# Reshaping an antibody against a helix-turn-helix protein

The target is a helix-turn-helix domain-containing protein from Alcaligenes.

Target sequence: MFTFGQRLKEERERIGLSQADFGALAGVSKVSQINYEKDVRSPDAKYLCALHENKIDTCYLLSGIRAANGPTIADELAGLSDAWEAVDWALAEAKKTLPPEKKRKAAEALYMAVKHGEGEAKPLARLMSKAA

Starting antibody Fv, with each chain numbered sequentially from its own first residue: VH: EVQLQESGPSLVKPSQTLSLTCSVTGDPSSSDLWSWIRKFPGNKLEYMGYIYKSGNTYYHPSLKSRISITRDTSKNQHYLQLSSVTTEDTATYYCANENFDYWGEGTLVTVSA VL: DIVLTQSPATLSVTPGDSVSLSCRASQSVYRELHWYQQKSHESPRLLIKYATELMSGIPSRFSGSGSGTDFTLSINSVETEDFGMYFCQQLTLLPLTFGGGTKLEIK

A model of the two together, with the target as the first chain:
């Protein structure tokens, strides 16, 4: 796993700025920028806020997860829609019905389970219908 | 090893532009960044700004509206321009390399009517 | 801006005395502090980089210590050539800043 300093260097080089110029975006000297990239010491929140204001991916710097790898609104809508469809499918297979409110709660629970890697929508929905 | 030398007029009238040259000899490729510093009467030192080899500059916020640092890489020279000077700009002006281990001899600039 | 406060403003000593000059920063500069000597009609001379690293050609009677906000330049057995101004400089935040200086003079 890359360290904070390694991710910082990677982002700076991807943008094509020198250590002096990148550091100046956040009001720090070249010396400070070098020390951050070598993990000699950590920057403060003021530095990170300045990078964010200059459109640097601070989420990636802090977490190692790039914002572009996160789900889009379209992906989240598709996932929730699949969960609703799977609940309806499982209810029809079991010849059961649920009031709208309970169906919503079941779809939300199923969406979260799939999102957390606990299984796929239809198999989990079938399992949930058996427990009920 | 690098040598630096400031040059330019020693007397400038108020409201004019102060223009100085820093000439670099020896091994100018040993530094990527060149700084301007001035020393006021009373021994107060002020960092004015730098020019990086890319041409990018940094300026002290209090000077940003009046200062320009430029270069001519073919001559190994860096230039300081400070516009709209007042008597408060009277100082000895220095250029230095990025590690501050080499400084020019300094040039006194007096701003007086 | 990081303010560097040097004390005392003036230090009068006899050659052979040992002295300590103080530099205090308004916030941590870690070890990113330089010390300079400036004699009359000369440019600043870098003595110590990064708080403790003695520059080549500087006599061993000079030493630096400290980190964070409190820094000291020490001269063991001051010699007549040591009289002049001493400045500290922080290299952590832009703009880089200097202390107000300590004048070391003969008593």
């Amino acid at each position: 796993m890359f360290t904070f300093g390694q991710r910082l260097k990677e982002e700076r080089e991807r943008i094509g700025l020198s250590q002096a110029d990148f550091g100046a975006l956040a009001g720090v000297s070249k010396v400070s920028q070098i020390n951050y990239e070598k993990d000699v010491r950590s920057p403060d929140a003021k530095y990170l806020c300045a990078l964010h204001e200059n459109k640097i991916d601070t989420c990636y710097l802090l977490s190692g997860i790039r914002a572009a790898n996160g789900p889009t609104i379209a992906d989240e809508l598709a996932g929730l829609s699949d969960a609703w469809e799977a609940v309806d499918w499982a209810l029809a297979e079991a010849k059961k019905t649920l009031p709208p409110e309970k169906k919503r709660k079941a779809a939300e629970a199923l969406y979260m389970a799939v999102k957390h890697g606990e299984g796929e929508a239809k198999p989990l929905a079938r399992l949930m219908s058996k427990a009920a | 090893e690098v040598q630096l030398q400031e040059s330019g007029p020693s007397l400038v009238k108020p409201s004019q532009t102060l223009s100085l040259t820093c000439s670099v000899t020896g091994d100018p490729s040993s530094s990527d960044l060149w700084s301007w510093i001035r020393k006021f009467p009373g021994n107060k030192l002020e960092y004015m700004g730098y020019i990086y080899k890319s041409g990018n500059t940094y300026y002290h916020p209090s000077l940003k509206s009046r200062i320009s640092i430029t270069r001519d890489t073919s001559k190994n020279q860096h230039y300081l321009q400070l516009s709209s000077v007042t008597t408060e700009d009277t100082a000895t002006y220095y250029c230095a390399n990025e590690n501050f281990d080499y400084w020019g001899e300094g040039t006194l600039v007096t701003v007086s009517a | 801006d990081i303010v560097l406060t040097q004390s005392p403003a003036t230090l009068s000593v006899t050659p052979g005395d040992s002295v300590s000059l103080s530099c205090r920063a308004s916030q941590s500069v870690y070890r990113e502090l330089h010390w300079y000597q400036q004699k009359s009609h000369e440019s600043p001379r870098l003595l110590i980089k990064y708080a403790t690293e003695l520059m080549s050609g500087i006599p061993s009677r000079f030493s630096g210590s400290g980190s964070g906000t409190d820094f000291t330049l020490s001269i063991n057995s001051v010699e007549t050539e040591d009289f002049g101004m001493y400045f500290c400089q922080q290299l952590t935040l832009l703009p880089l800043t200097f202390g107000g200086g300590t004048k070391l003079e003969i008593k």

Every structure and every effect on binding described here is computed, not measured, and the effects are judged by how well a structure prediction model rated the interface.

## Light chain E to D at position 32

Light E32 sits in CDR-L1. In the starting model it packed against target V31, hydrogen-bonded to target N35 and formed a salt bridge with target R41. The mutation shortens the side chain but keeps its negative charge.

In the predictions, the variant behaved as an improved binder, and it became the parent sequence. D32 kept V31 and the R41 salt bridge but lost N35. Elsewhere, heavy S54 gained a hydrogen bond to target D21, while light L91 stopped packing on V31. The retained charge probably explains why the swap was tolerated; the contacts do not clearly explain the gain.

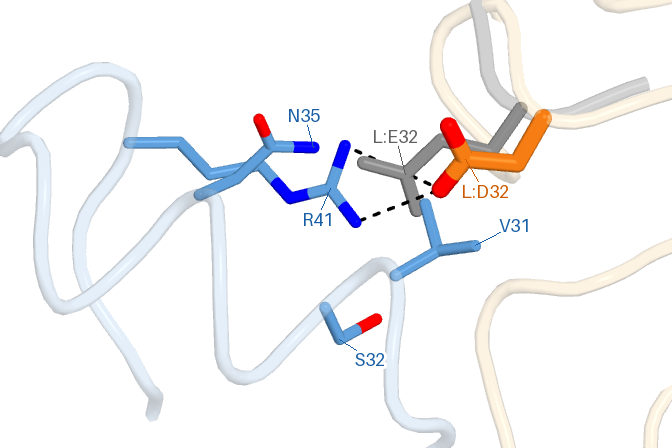
Light chain E to D at position 32, with the old side chain in gray, the new one in orange and target residues V31, S32, N35 and R41 in blue. In every panel, a dashed line is a polar contact in that particular model; the discussion ignores those that don't recur across predictions.

## Heavy chain S to V at position 54

Heavy S54, in CDR-H2, held that newly formed hydrogen bond to D21, an acidic residue on a target helix. Valine is similar in size but nonpolar.

Consider S to V at position 54, then, as a mutation predicted to worsen binding; the parent sequence stayed. V54 had no lasting contact with the target. Heavy Y50 picked up a hydrogen bond to D21, but heavy Y52 lost its packing on target A20. A likely reason is that valine's side chain cannot hydrogen-bond to the aspartate.

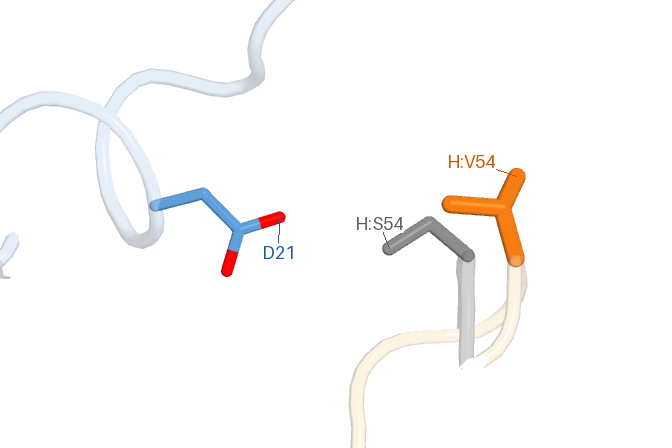
Heavy chain S to V at position 54, shown with target residue D21.

## Heavy chain E to Q at position 98

Heavy E98, in CDR-H3, formed a salt bridge with target K30, which lies on a helix. Glutamine has nearly the same shape but no charge.

Benchmarked against the parent sequence, the variant was predicted to rank far lower for binding, and it was dropped. Q98 still reached K30 through a hydrogen bond. Heavy Y50 gained a bond to D21 and light L91 packed on V31, while Y52 lost A20 and S54 lost D21. The large drop probably reflects the missing negative charge opposite the lysine.

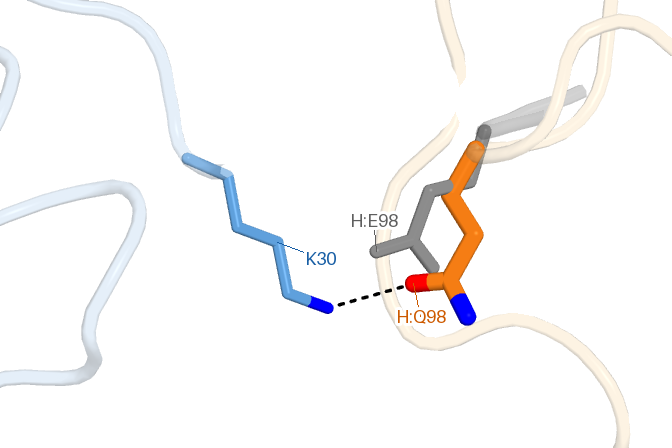
Heavy chain E to Q at position 98, shown with target residue K30.

## Heavy chain Y to L at position 50

Heavy Y50, in CDR-H2, used its side chain to hydrogen-bond to the backbone of target A20. Leucine is hydrophobic too, but has neither ring nor hydroxyl.

Of the two, the better predicted binder was the parent sequence, by a wide margin. L50 made no stable contact with the target. Heavy D32 formed a new salt bridge with K30, yet this did not rescue the prediction. Leucine cannot replace the tyrosine's hydrogen bond, which is the likeliest cause.

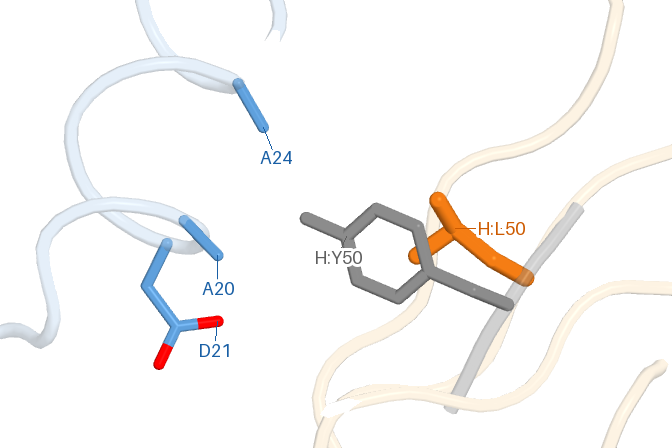
Heavy chain Y to L at position 50, shown with target residues A20, D21 and A24.

## Light chain L to F at position 94

Light L94, in CDR-L3, packed against target A24, G27, V28 and S29, where a helix gives way to a loop. Its backbone also hydrogen-bonded to the backbone of G27. Phenylalanine keeps the hydrophobic character but is bulkier and aromatic.

With F94 introduced, the predicted affinity for the target fell sharply, so L94 stayed. The new residue kept every one of those contacts, and heavy Y50 even gained a bond to D21. The contact pattern therefore does not explain the loss; the larger ring may simply fit less well.

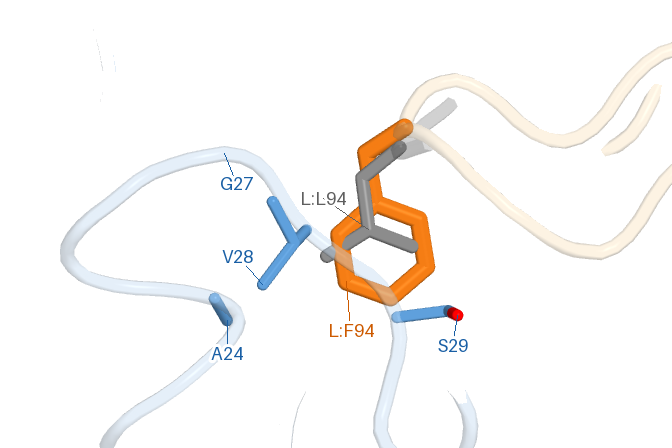
Light chain L to F at position 94, shown with target residues A24, G27, V28 and S29.

## Light chain Y to F at position 30

Light Y30, in CDR-L1, packed against R41 in a target loop. Phenylalanine preserves the ring and removes only the hydroxyl.

It is the F30 variant whose binding was modelled here, and that binding was about on par with the parent sequence, which was kept. F30 still packed on R41, although heavy S54 lost its bond to D21. The aromatic ring seems to be enough here, without the hydroxyl.

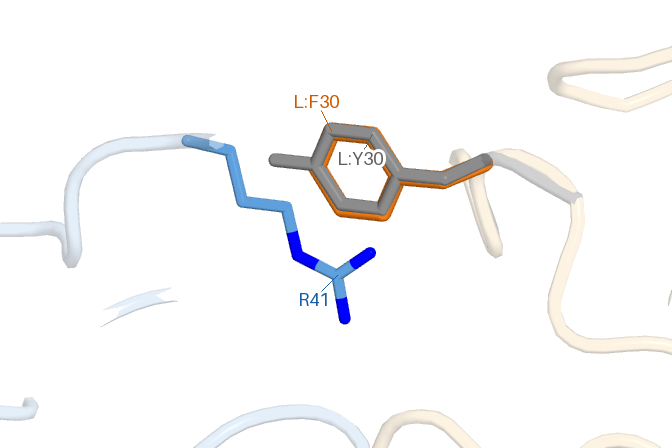
Light chain Y to F at position 30, shown with target residue R41.

## Light chain L to G at position 91 and T to S at position 92

These neighbors lie in CDR-L3. The backbone of L91 hydrogen-bonded to target S29, and the backbone of T92 bonded to S29 and S32. One mutation strips away a side chain; the other trims one but keeps its hydroxyl.

The double variant behaved as a compromised binder in the predictions, and the parent sequence remained. All those backbone bonds survived, S92 added a hydrogen bond to S32, and heavy D32 bridged to K30. Light D32 lost its packing on V31. These contacts do not account well for the decline, and the pair cannot be separated.

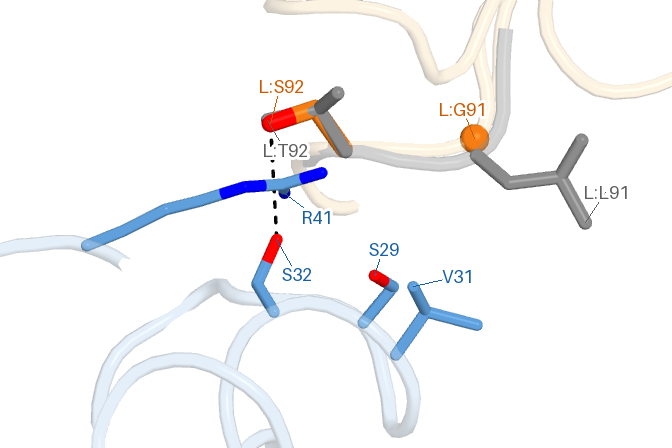
Light chain L to G at position 91 and T to S at position 92, shown with target residues S29, V31, S32 and R41.

## Heavy chain D to E at position 32 and light chain L to F at position 93

Heavy D32, in CDR-H1, had no lasting contact in the parent model. Light L93, in CDR-L3, packed on target V28. The first mutation lengthens an acidic side chain; the second swaps one hydrophobic group for a larger aromatic one.

Consider the two together, and the prediction is that they improve binding; both were carried into the new parent sequence. E32 formed a salt bridge with K30, and F93 still packed on V28. The bonds from S54 to D21 and the packing of light D32 on V31 were lost. The added charge pairing may have helped, but the contribution of each mutation is unknown.

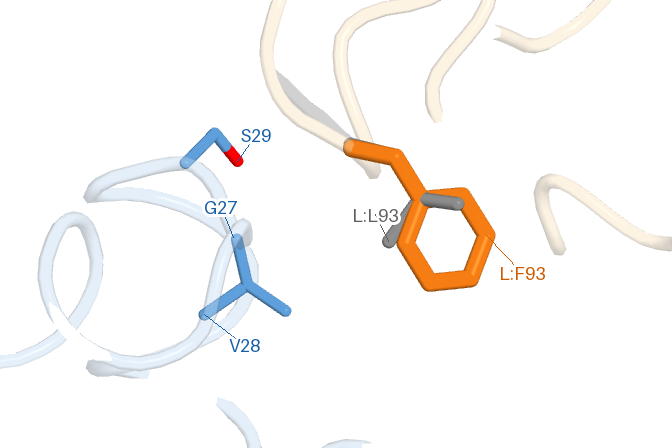
The light chain L to F mutation at position 93, shown with target residues G27, V28 and S29.

## Heavy chain Y to L at position 58 and light chain Y to G at position 30

Heavy Y58, in CDR-H2, made only marginal contact with A24. Light Y30 packed on R41. Both mutations remove an aromatic ring, and the second removes the whole side chain.

Benchmarked against the parent sequence, the double variant was predicted to rank far lower, and it was rejected. Neither new residue held the target. Heavy Y50 also lost its bond to the A20 backbone, and light T92 lost a backbone bond to S29. Lost aromatic contact with R41 is a plausible factor, though the two mutations were not tested apart.

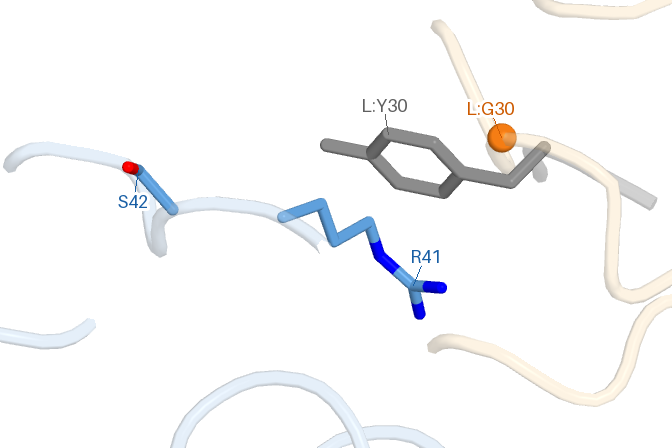
The light chain Y to G mutation at position 30, shown with target residues R41 and S42.

## Heavy chain Y to S at position 52

Heavy Y52, in CDR-H2, packed on target S18 and A20. Serine is far smaller and polar.

Of the two, the better predicted binder was the variant, which became the parent sequence. S52 itself made only slight contact with D21. Around it, heavy E32 gained a hydrogen bond to S18, heavy L33 packed on A20, and S54 bonded to D21 again. The smaller side chain may have made room for these neighbors.

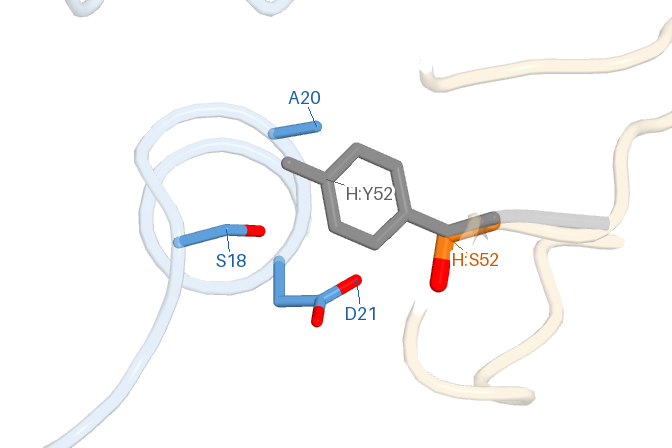
Heavy chain Y to S at position 52, shown with target residues S18, A20 and D21.

## Heavy chain L to Q at position 33

Heavy L33, in CDR-H1, now packed on A20. Glutamine is of similar size but polar.

With Q33 introduced, the predicted affinity fell, and L33 was retained. Q33 had only a faint contact with A20. Heavy E32 lost both its links, to S18 and K30, and S54 lost D21, while Y50 gained a bond to D21. A polar side chain is probably a poorer match for the alanine.

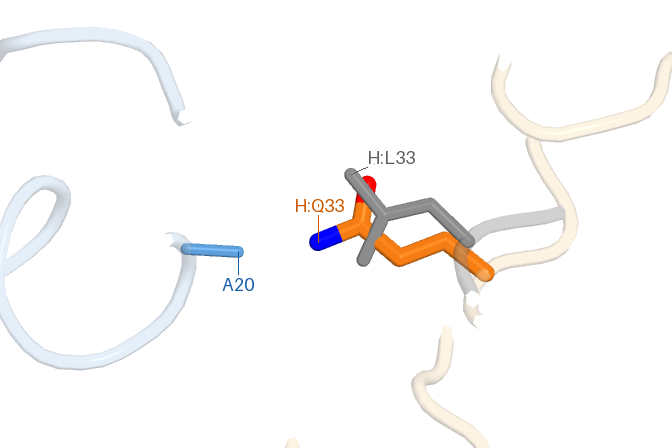
Heavy chain L to Q at position 33, shown with target residue A20.

## Light chain F to L at position 93 and L to S at position 94

Light F93 packed on V28, while L94 covered A24, G27, V28 and S29. The mutations return position 93 to leucine and put a small polar residue at 94.

It is the double variant whose binding was modelled here, and that binding was far weaker than the parent sequence's, which stayed. L93 still packed on V28, but S94 packed only on G27, keeping its backbone bond there. Light D32 and L91 both gained packing on V31. Lost hydrophobic cover from position 94 is a reasonable suspect, though the pairing leaves some doubt.

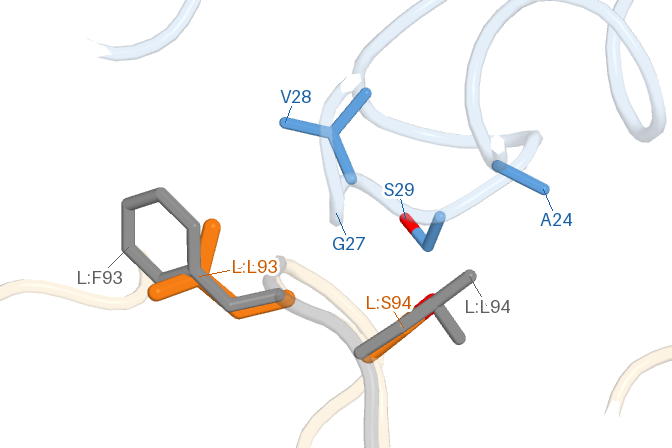
Light chain F to L at position 93 and L to S at position 94, shown with target residues A24, G27, V28 and S29.

## Light chain D to E at position 32

Light D32 held its salt bridge with R41. This mutation restores the longer acid of the starting antibody.

In the predictions, the variant behaved as a binder roughly equivalent to the parent sequence, so D32 stayed. E32 kept the salt bridge and regained both V31 packing and the N35 hydrogen bond. Those extra contacts brought no predicted benefit; the shared negative charge may be what matters.

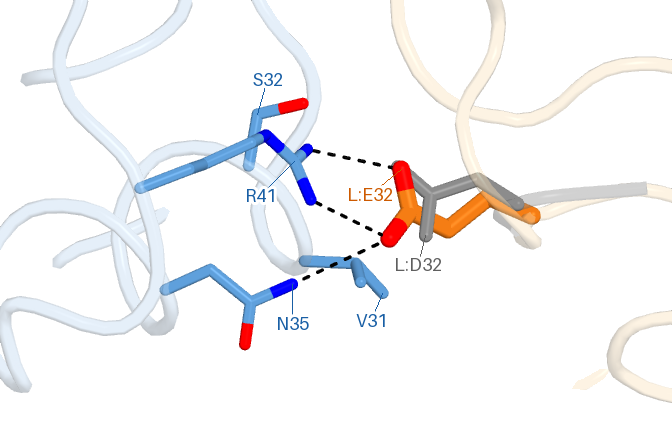
Light chain D to E at position 32, shown with target residues V31, S32, N35 and R41.

## Light chain Y to M at position 50

Light Y50, in CDR-L2, packed on V31. Methionine is flexible and hydrophobic, without a ring.

Consider Y to M at position 50 a mutation predicted to leave binding about the same; the parent sequence was kept. M50 also packed on V31, which suggests that a sizeable side chain able to cover the valine is sufficient.

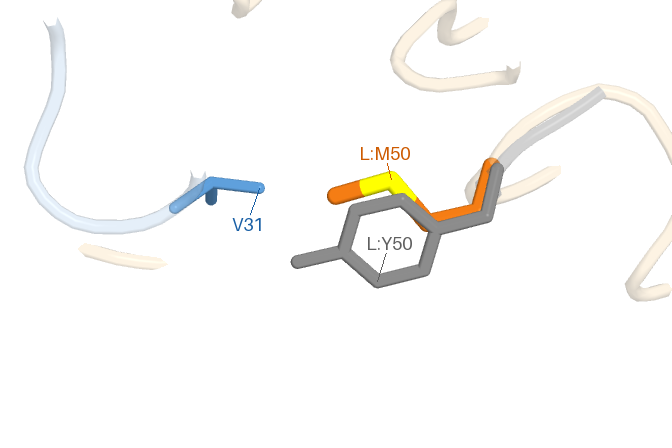
Light chain Y to M at position 50, shown with target residue V31.

## Light chain L to Q at position 94

Light L94 still packed on A24, G27, V28 and S29. Glutamine is similar in size but polar.

Benchmarked against the parent sequence, the variant was predicted to rank lower, and L94 remained. Q94 kept the backbone bond to G27 and packing on G27 and V28, but lost A24 and S29. Heavy Y50 gained a bond to D21. Glutamine's polarity probably suits this largely nonpolar patch less well.

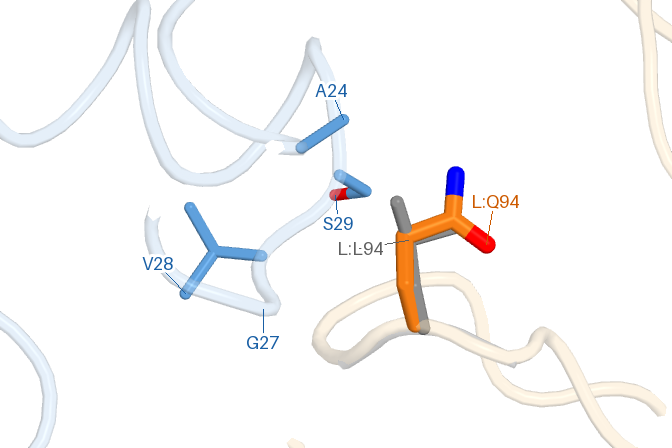
Light chain L to Q at position 94, shown with target residues A24, G27, V28 and S29.

## The final design

The best design overall is the parent sequence left by the Y to S round at heavy position 52. It carries heavy E32 and S52 and light D32 and F93, and is predicted to bind far better than the starting antibody.

Final sequence: VH: EVQLQESGPSLVKPSQTLSLTCSVTGDPSSSELWSWIRKFPGNKLEYMGYISKSGNTYYHPSLKSRISITRDTSKNQHYLQLSSVTTEDTATYYCANENFDYWGEGTLVTVSA VL: DIVLTQSPATLSVTPGDSVSLSCRASQSVYRDLHWYQQKSHESPRLLIKYATELMSGIPSRFSGSGSGTDFTLSINSVETEDFGMYFCQQLTFLPLTFGGGTKLEIK

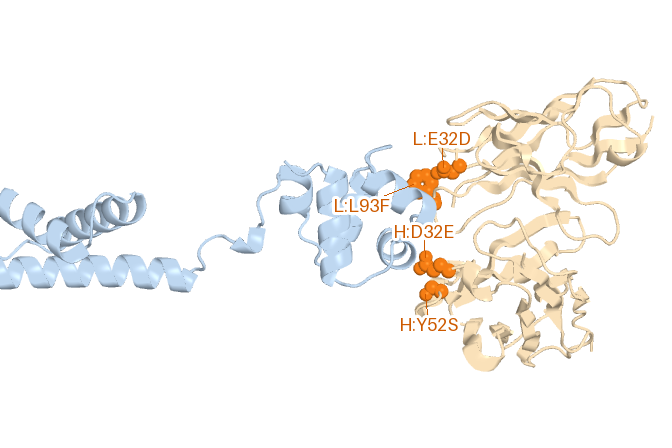
The whole final complex, with the target in pale blue, the binder in pale orange and the side chains that differ from the start as orange spheres.

## What this target wants from a binder

The predictions favor negative charge facing K30 and R41. Heavy E98 should stay acidic, since neutral glutamine cost a great deal. Heavy E32 adds a second partner for K30, although it arrived together with light F93. At light 32 either acid serves: aspartate ranked better in the first background, but the two were about equal later.

Light 94 calls for leucine. Phenylalanine and glutamine both ranked lower there, as did serine in a paired change. Heavy 33 also favors leucine, against A20. Light 50 accepts tyrosine or methionine over V31, and light 30 accepts tyrosine or phenylalanine beside R41; glycine there is best avoided, though it was tried only in a pair. Phenylalanine at light 93 suits V28, but its own value was never isolated.

Heavy Y50 is worth keeping for its bond to the A20 backbone, and serine is preferred to valine at heavy 54, near D21. At heavy 52, small serine was favored over tyrosine. Light L91 and T92 offer backbone bonds to the S29 region, and changing both was unfavorable. Above all, the predictions advise against neutralizing the acid facing K30, or putting bulk or polarity at light 94.